The target was a SnoaL-like protein from Ilumatobacter fluminis.

Target sequence: MSIDLDRLRAELHASHELGDRRRYGELMAEHWGPSVTVMHEPANPNDKSLTVDEMLEARRRTEERMKTNMPDARYVRIYSRVIANVIYLMFDRVGTSSDGDEVVTPICTRITIEDDRISQVVFNIAPDN

Starting nanobody, numbered sequentially along the chain: QVQLVESGGGLVQPRGSLRLSCAASGFISDVILFSWYRQAPGKEREMVSTIVVSSGKTNYSDSVKGRFTISRDNAKNTVYLHMNSLKPEDTAVYYCNAYLPSGRPWGQGTQVTVSS

All structures and effects on binding described here were computed, and none was checked by experiment.

The first design carried K57->S in the nanobody's CDR2, where the lysine had hydrogen bonded to the backbone of target E30. It underperformed the starting nanobody in silico, so the starting sequence remained the working design. The variant could not be placed reliably on the target. Serine may have been too short to make a bond that steadied the starting pose.

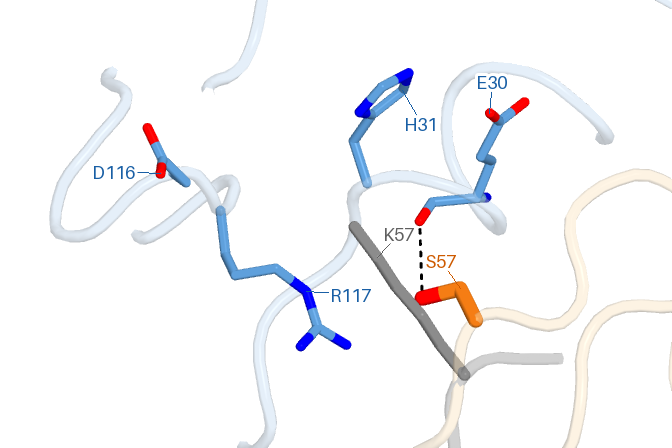
Nanobody substitution K57->S near target E30, H31, D116 and R117, with the old side chain in gray, the new one in orange and target residues in blue. Dashes in these pictures mark polar contacts in a single prediction; only those that persist from model to model count as bonds in the text.

The second design combined V52->F and K57->H in CDR2 with R104->Y in CDR3. Nanobody V52 had rested against target A29, K57 had bonded to the backbone of target E30, and R104 had formed a salt bridge with target E57. This combination was predicted to bind far more weakly and yielded no dependable pose. Crowding by phenylalanine and the loss of two positive charges near acidic residues were both possible causes.

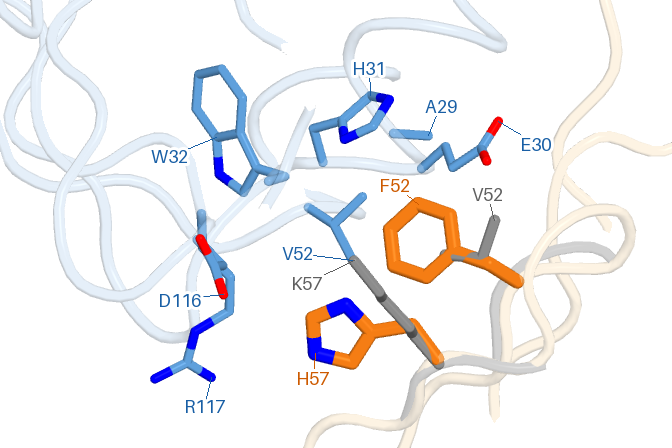
V52->F and K57->H laid onto the working design's pose, near target A29, E30, V52 and R117.

Next came S54->H in CDR2 and P101->L in CDR3. The serine had lain against target E26, and the proline against target R22. The pair underperformed in silico and was set aside. With no trustworthy model of the complex, the contacts offered no explanation, and neither substitution could be blamed individually.

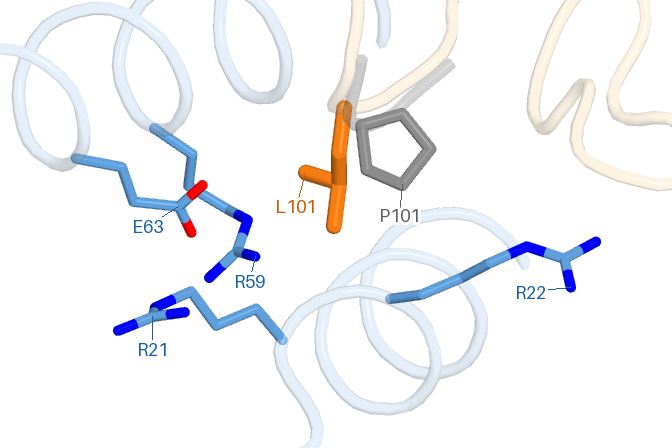
P101->L beside target R21, R22, R59 and E63.

The substitution V53->A shortened a CDR2 side chain that had made no consistent contact with the target. The variant was predicted to bind more tightly and became the working design. Alanine made no consistent contact either, but nanobody I32, in CDR1, now packed against target L56. The benefit was presumably indirect, perhaps because a smaller side chain let the neighboring loops settle differently.

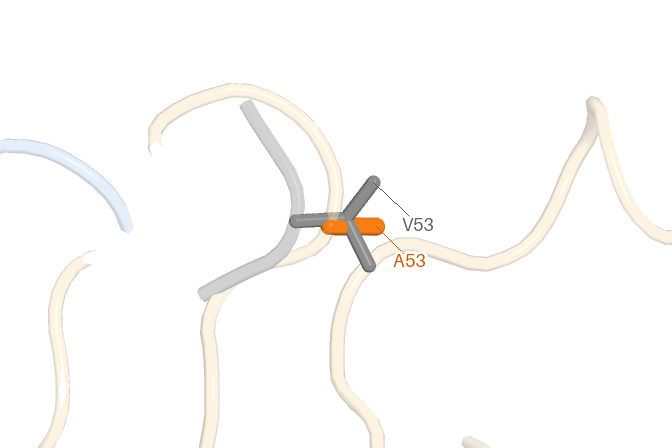
V53->A, with no target residue close enough to be drawn.

Three CDR1 substitutions, D30->E, I32->T and L33->F, were then made together. D30 had held target R22 through a salt bridge and a backbone hydrogen bond. I32 had packed against target G25, E26 and L56, and L33 against target V52, D53 and L56. The design underperformed by a wide margin in silico, and its position on the target was uncertain. A smaller, polar residue next to a bulkier aromatic one may have spoiled the fit around target L56, although the longer acid at position 30 could also have contributed.

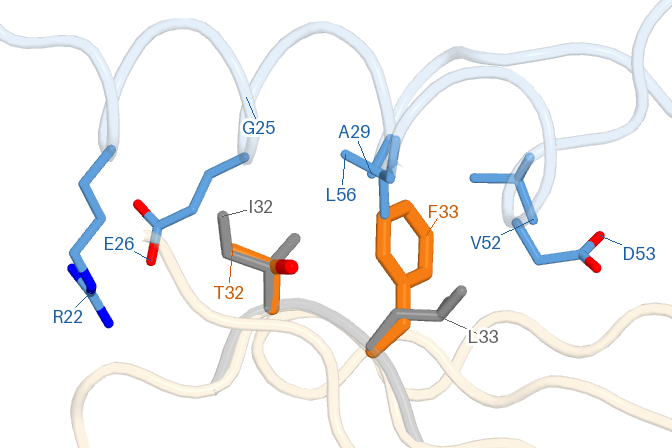
L33->F and I32->T laid onto the working design's pose, near target R22, G25, E26, V52, D53 and L56.

Another design paired S54->H with Y99->I in CDR3. S54 by now only grazed target E30, while Y99 packed against target L56 and R60 and hydrogen bonded to the backbone of L56. The pair was predicted to bind far more tightly, and both substitutions entered the working design.

I99 packed against target D53, L56 and E57, whereas H54 only brushed target R23 and E26. Nanobody I32 gained packing against target R22, and the backbone of V31 bonded to the same arginine. Meanwhile, K57 lost its bond to target E30, P101 its packing on target R22, and R104 its salt bridge to target E57, pairing with target D53 instead. The compact isoleucine may have seated the nanobody better against the helix bearing L56, though its effect was not separated from that of histidine.

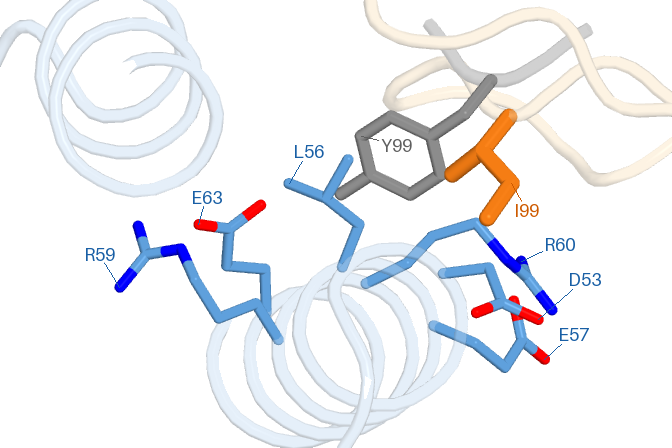
Y99->I among target D53, L56, E57 and R60.

The following design introduced S29->T and V31->P in CDR1 and P101->G in CDR3. The backbones of S29 and V31 had both hydrogen bonded to target R22, while P101 had only skimmed target R60. In silico, it greatly underperformed the working design. T29 made no steady contact, P31 scarcely reached R22, and G101 stayed at the fringe of R60. Nanobody D30 also lost its backbone bond to R22, and I32 its packing on target R22 and E26. Proline restricts backbone geometry, so a reshaped CDR1 was a plausible cause, though not an isolated one.

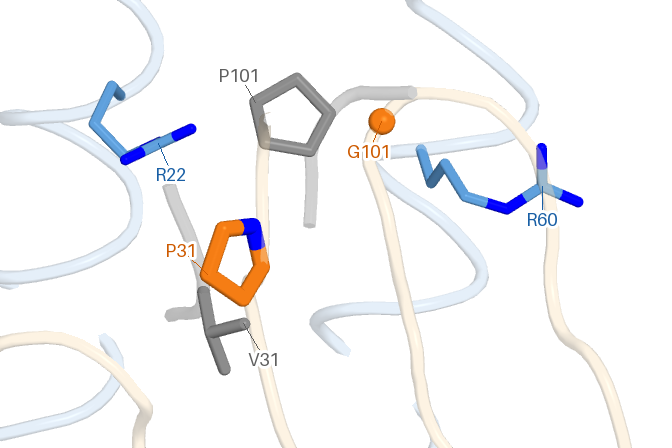
V31->P and P101->G with target R22 and R60.

S29->N was then tested with L100->I in CDR3. The serine's backbone had bonded to target R22, and the leucine had made only glancing contact with target R60. Binding was predicted to be much weaker. Both new residues preserved those contacts, yet nanobody I32 again lost its packing against target R22 and E26. A small shift of the loops may have been responsible, but the contacts did not reveal which substitution caused it.

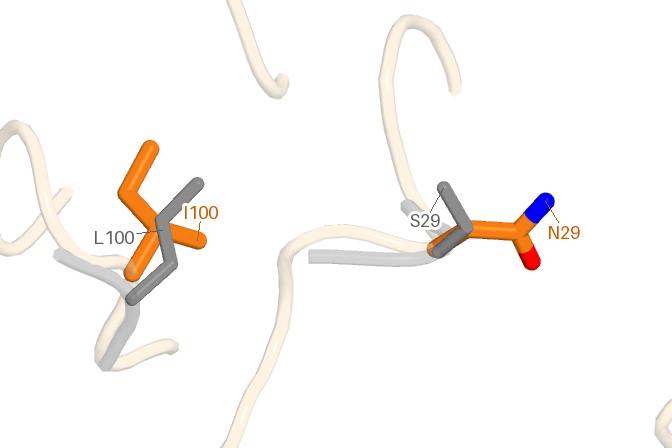
S29->N and L100->I, with no target residue close enough to be drawn.

A further design combined K57->R, L100->S and R104->T. K57 had sat near the like-charged target R117, L100 had grazed target R60, and R104 had packed against target E57 while forming a salt bridge with target D53. The variant underperformed heavily in silico. R57 packed against target E30 and R117, still facing a like charge, and S100 remained peripheral. T104 only brushed target E57 and R60, and nanobody S55 lost its packing on target E30. Removal of the salt bridge seemed the likeliest cost.

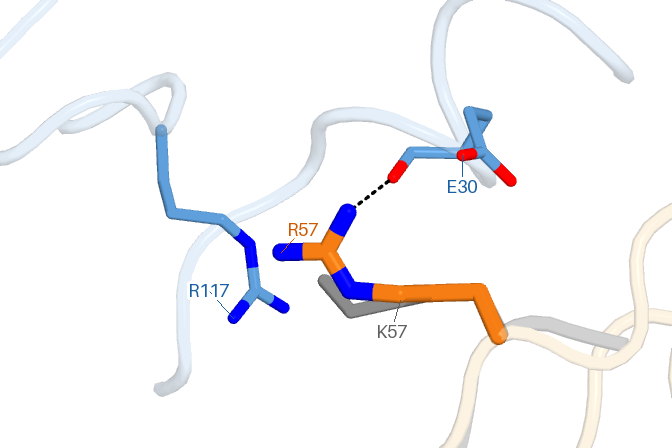
K57->R beside target E30 and R117.

K57->R appeared again, now with L100->K and P101->L. The original lysine had been close to target R117, and both L100 and P101 had made only marginal contact with target R60. This design outperformed the working design in silico and replaced it, carrying all three substitutions forward.

L101 packed against target R21, R22 and E63, R57 lay against target R117, and K100 remained at the edge of target R60. Nanobody H54 gained a hydrogen bond to target E30 and R104 regained its salt bridge to target E57, although D30 and V31 lost their backbone bonds to target R22. Leucine's reach toward the nonpolar stems of charged side chains may have helped. Since P101->L and S54->H had underperformed together earlier, their value apparently depended on the surrounding sequence.

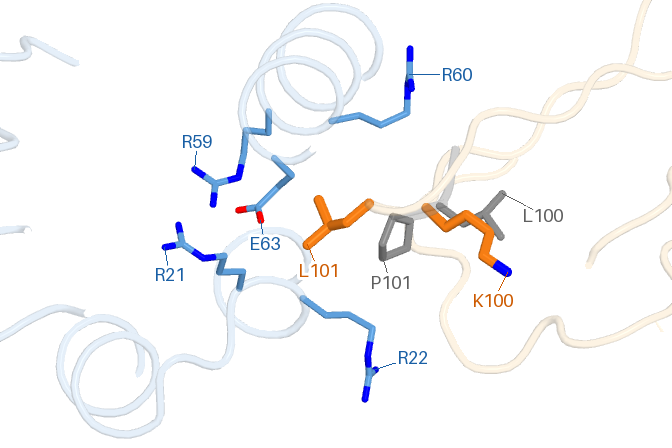
P101->L and L100->K near target R21, R22, R60 and E63.

The next pair was R57->E and I99->P. R57 had packed against target R117 despite their shared charge, and I99 against target D53 and L56. The design was predicted to bind far more weakly, and no reliable pose emerged. Glutamate might have complemented R117, but it would also have been near the acidic target E30. Proline may separately have distorted the base of CDR3, so the charge reversal could not be judged alone.

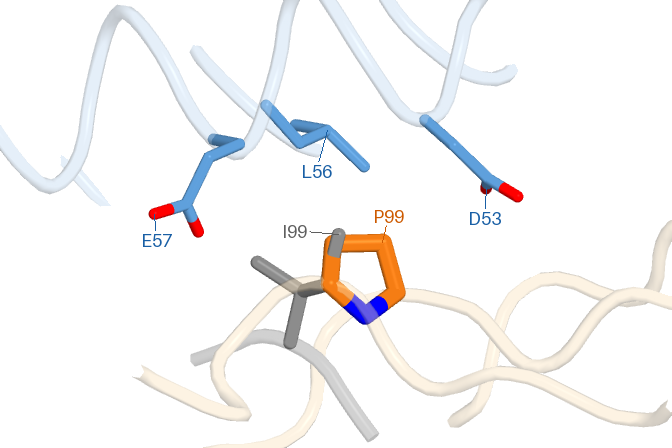
I99->P beside target D53, L56 and E57.

The single substitution R104->L replaced an arginine that had packed against target E57 and R60 and formed a salt bridge with E57. It underperformed markedly in silico. Leucine retained only the packing on R60. In CDR2, H54 lost its hydrogen bond to target E30, while S55 exchanged packing on E30 for a hydrogen bond. Together with the earlier tyrosine and threonine variants, this suggested that position 104 needed a long, positive side chain able to reach target D53 or E57.

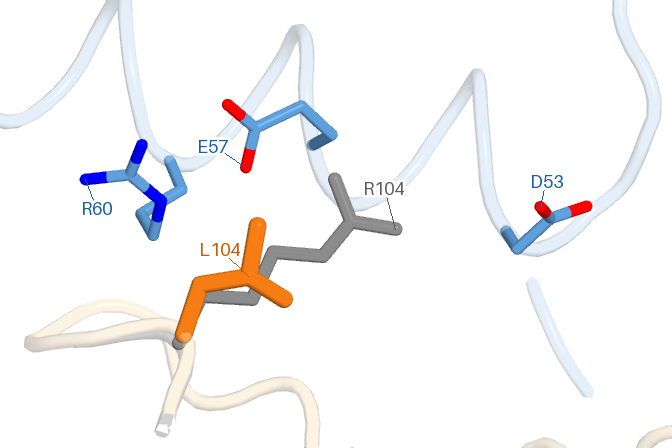
R104->L near target D53, E57 and R60.

Three starting residues were restored by H54->S, I99->Y and L101->P. H54 had contacted target E26 and E30, I99 target D53 and L56, and L101 target R21, R22 and E63. The resulting nanobody was predicted to bind much more weakly. Its pose shifted, and S54 made no steady contact. Y99 recovered its packing on target L56 and R60 and its bond to the L56 backbone, while P101 packed only against R22. The three replaced residues therefore appeared to support a better fit as a group.

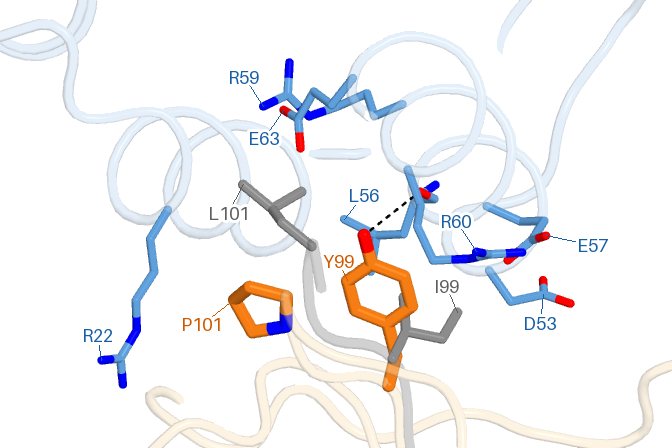
I99->Y and L101->P near target R22, D53, L56, R60 and E63.

In CDR1, I32->Y enlarged a side chain that had packed against target R22, G25, E26 and L56. The variant greatly underperformed in silico. Tyrosine kept all of those contacts and added a hydrogen bond to the backbone of target R21. However, nanobody H54 lost its bond to target E30, and L101 its packing on target R22. The ring probably disturbed the neighboring loops at a cost that the new bond could not repay.

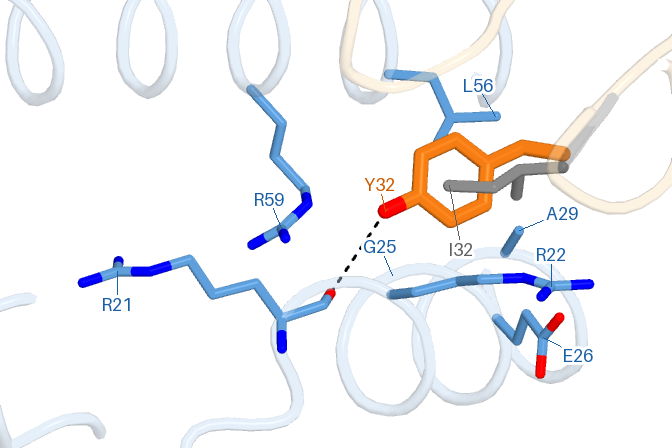
I32->Y among target R21, R22, G25, E26 and L56.

Another design joined S29->L, R57->Y and G103->N, one substitution in each CDR. S29 had grazed target R22, R57 had packed against target R117, and G103 had brushed target R60. Much weaker binding was predicted. L29 and N103 remained marginal contacts, Y57 packed against R117 and hydrogen bonded to it, and nanobody H54 lost its packing on target E26. The contacts did not readily explain so large a decline, especially as a like-charge pairing had been removed.

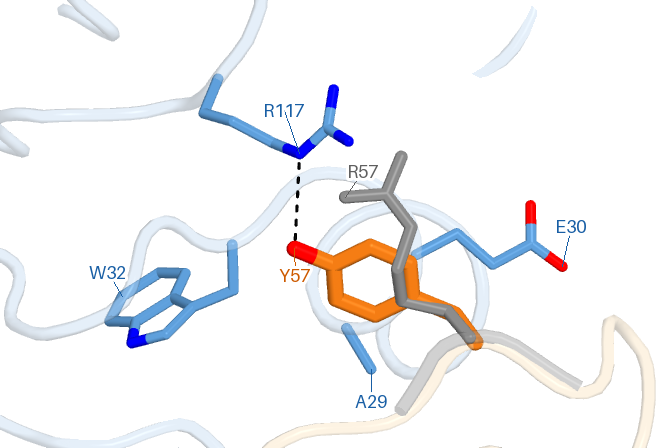
R57->Y near target A29, E30, W32 and R117.

The best design overall carried V53->A, S54->H, K57->R, Y99->I, L100->K and P101->L. It far outperformed the starting nanobody in silico, and its interface was modeled with confidence.

Final sequence: QVQLVESGGGLVQPRGSLRLSCAASGFISDVILFSWYRQAPGKEREMVSTIVAHSGRTNYSDSVKGRFTISRDNAKNTVYLHMNSLKPEDTAVYYCNAIKLSGRPWGQGTQVTVSS

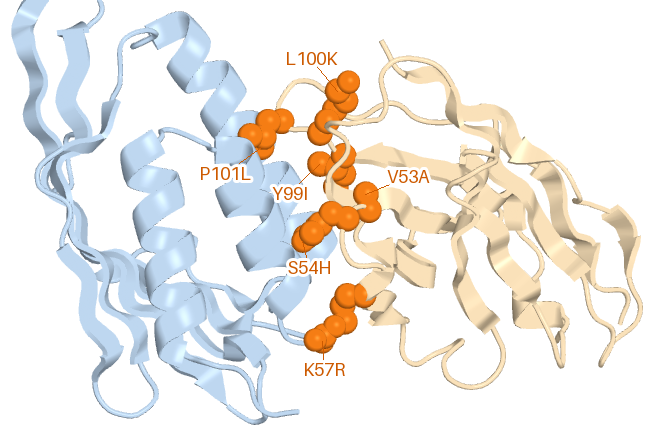
The final complex, with the target in pale blue, the nanobody in pale orange and side chains that differ from the start as orange spheres.

The predictions favored a binder that covered the target's helical surface around V52, D53 and L56 with medium-sized aliphatic side chains, supplied by nanobody I32, L33 and I99. Framework Y37 hydrogen bonded to target D53, with M47 and T50 packing nearby. Nanobody L101 extended the interface to target R21, R22 and E63, with D30 also resting on R22. At the acidic sites, the models favored a long positive side chain at 104 for target E57, and the best design used H54 to hydrogen bond to target E30. Nanobody R57 and N59 met target R117, while a small alanine at 53 appeared to help indirectly.

The clearest changes to avoid, each tested alone, were tyrosine at 32, leucine in place of R104 and, in the starting pose, serine at 57. Prolines at 31 or 99 and replacements of S29 also accompanied weaker predicted binding, but only in combinations. Overall, the predictions favored a fit shared across all three loops over an extra hydrogen bond at any one position.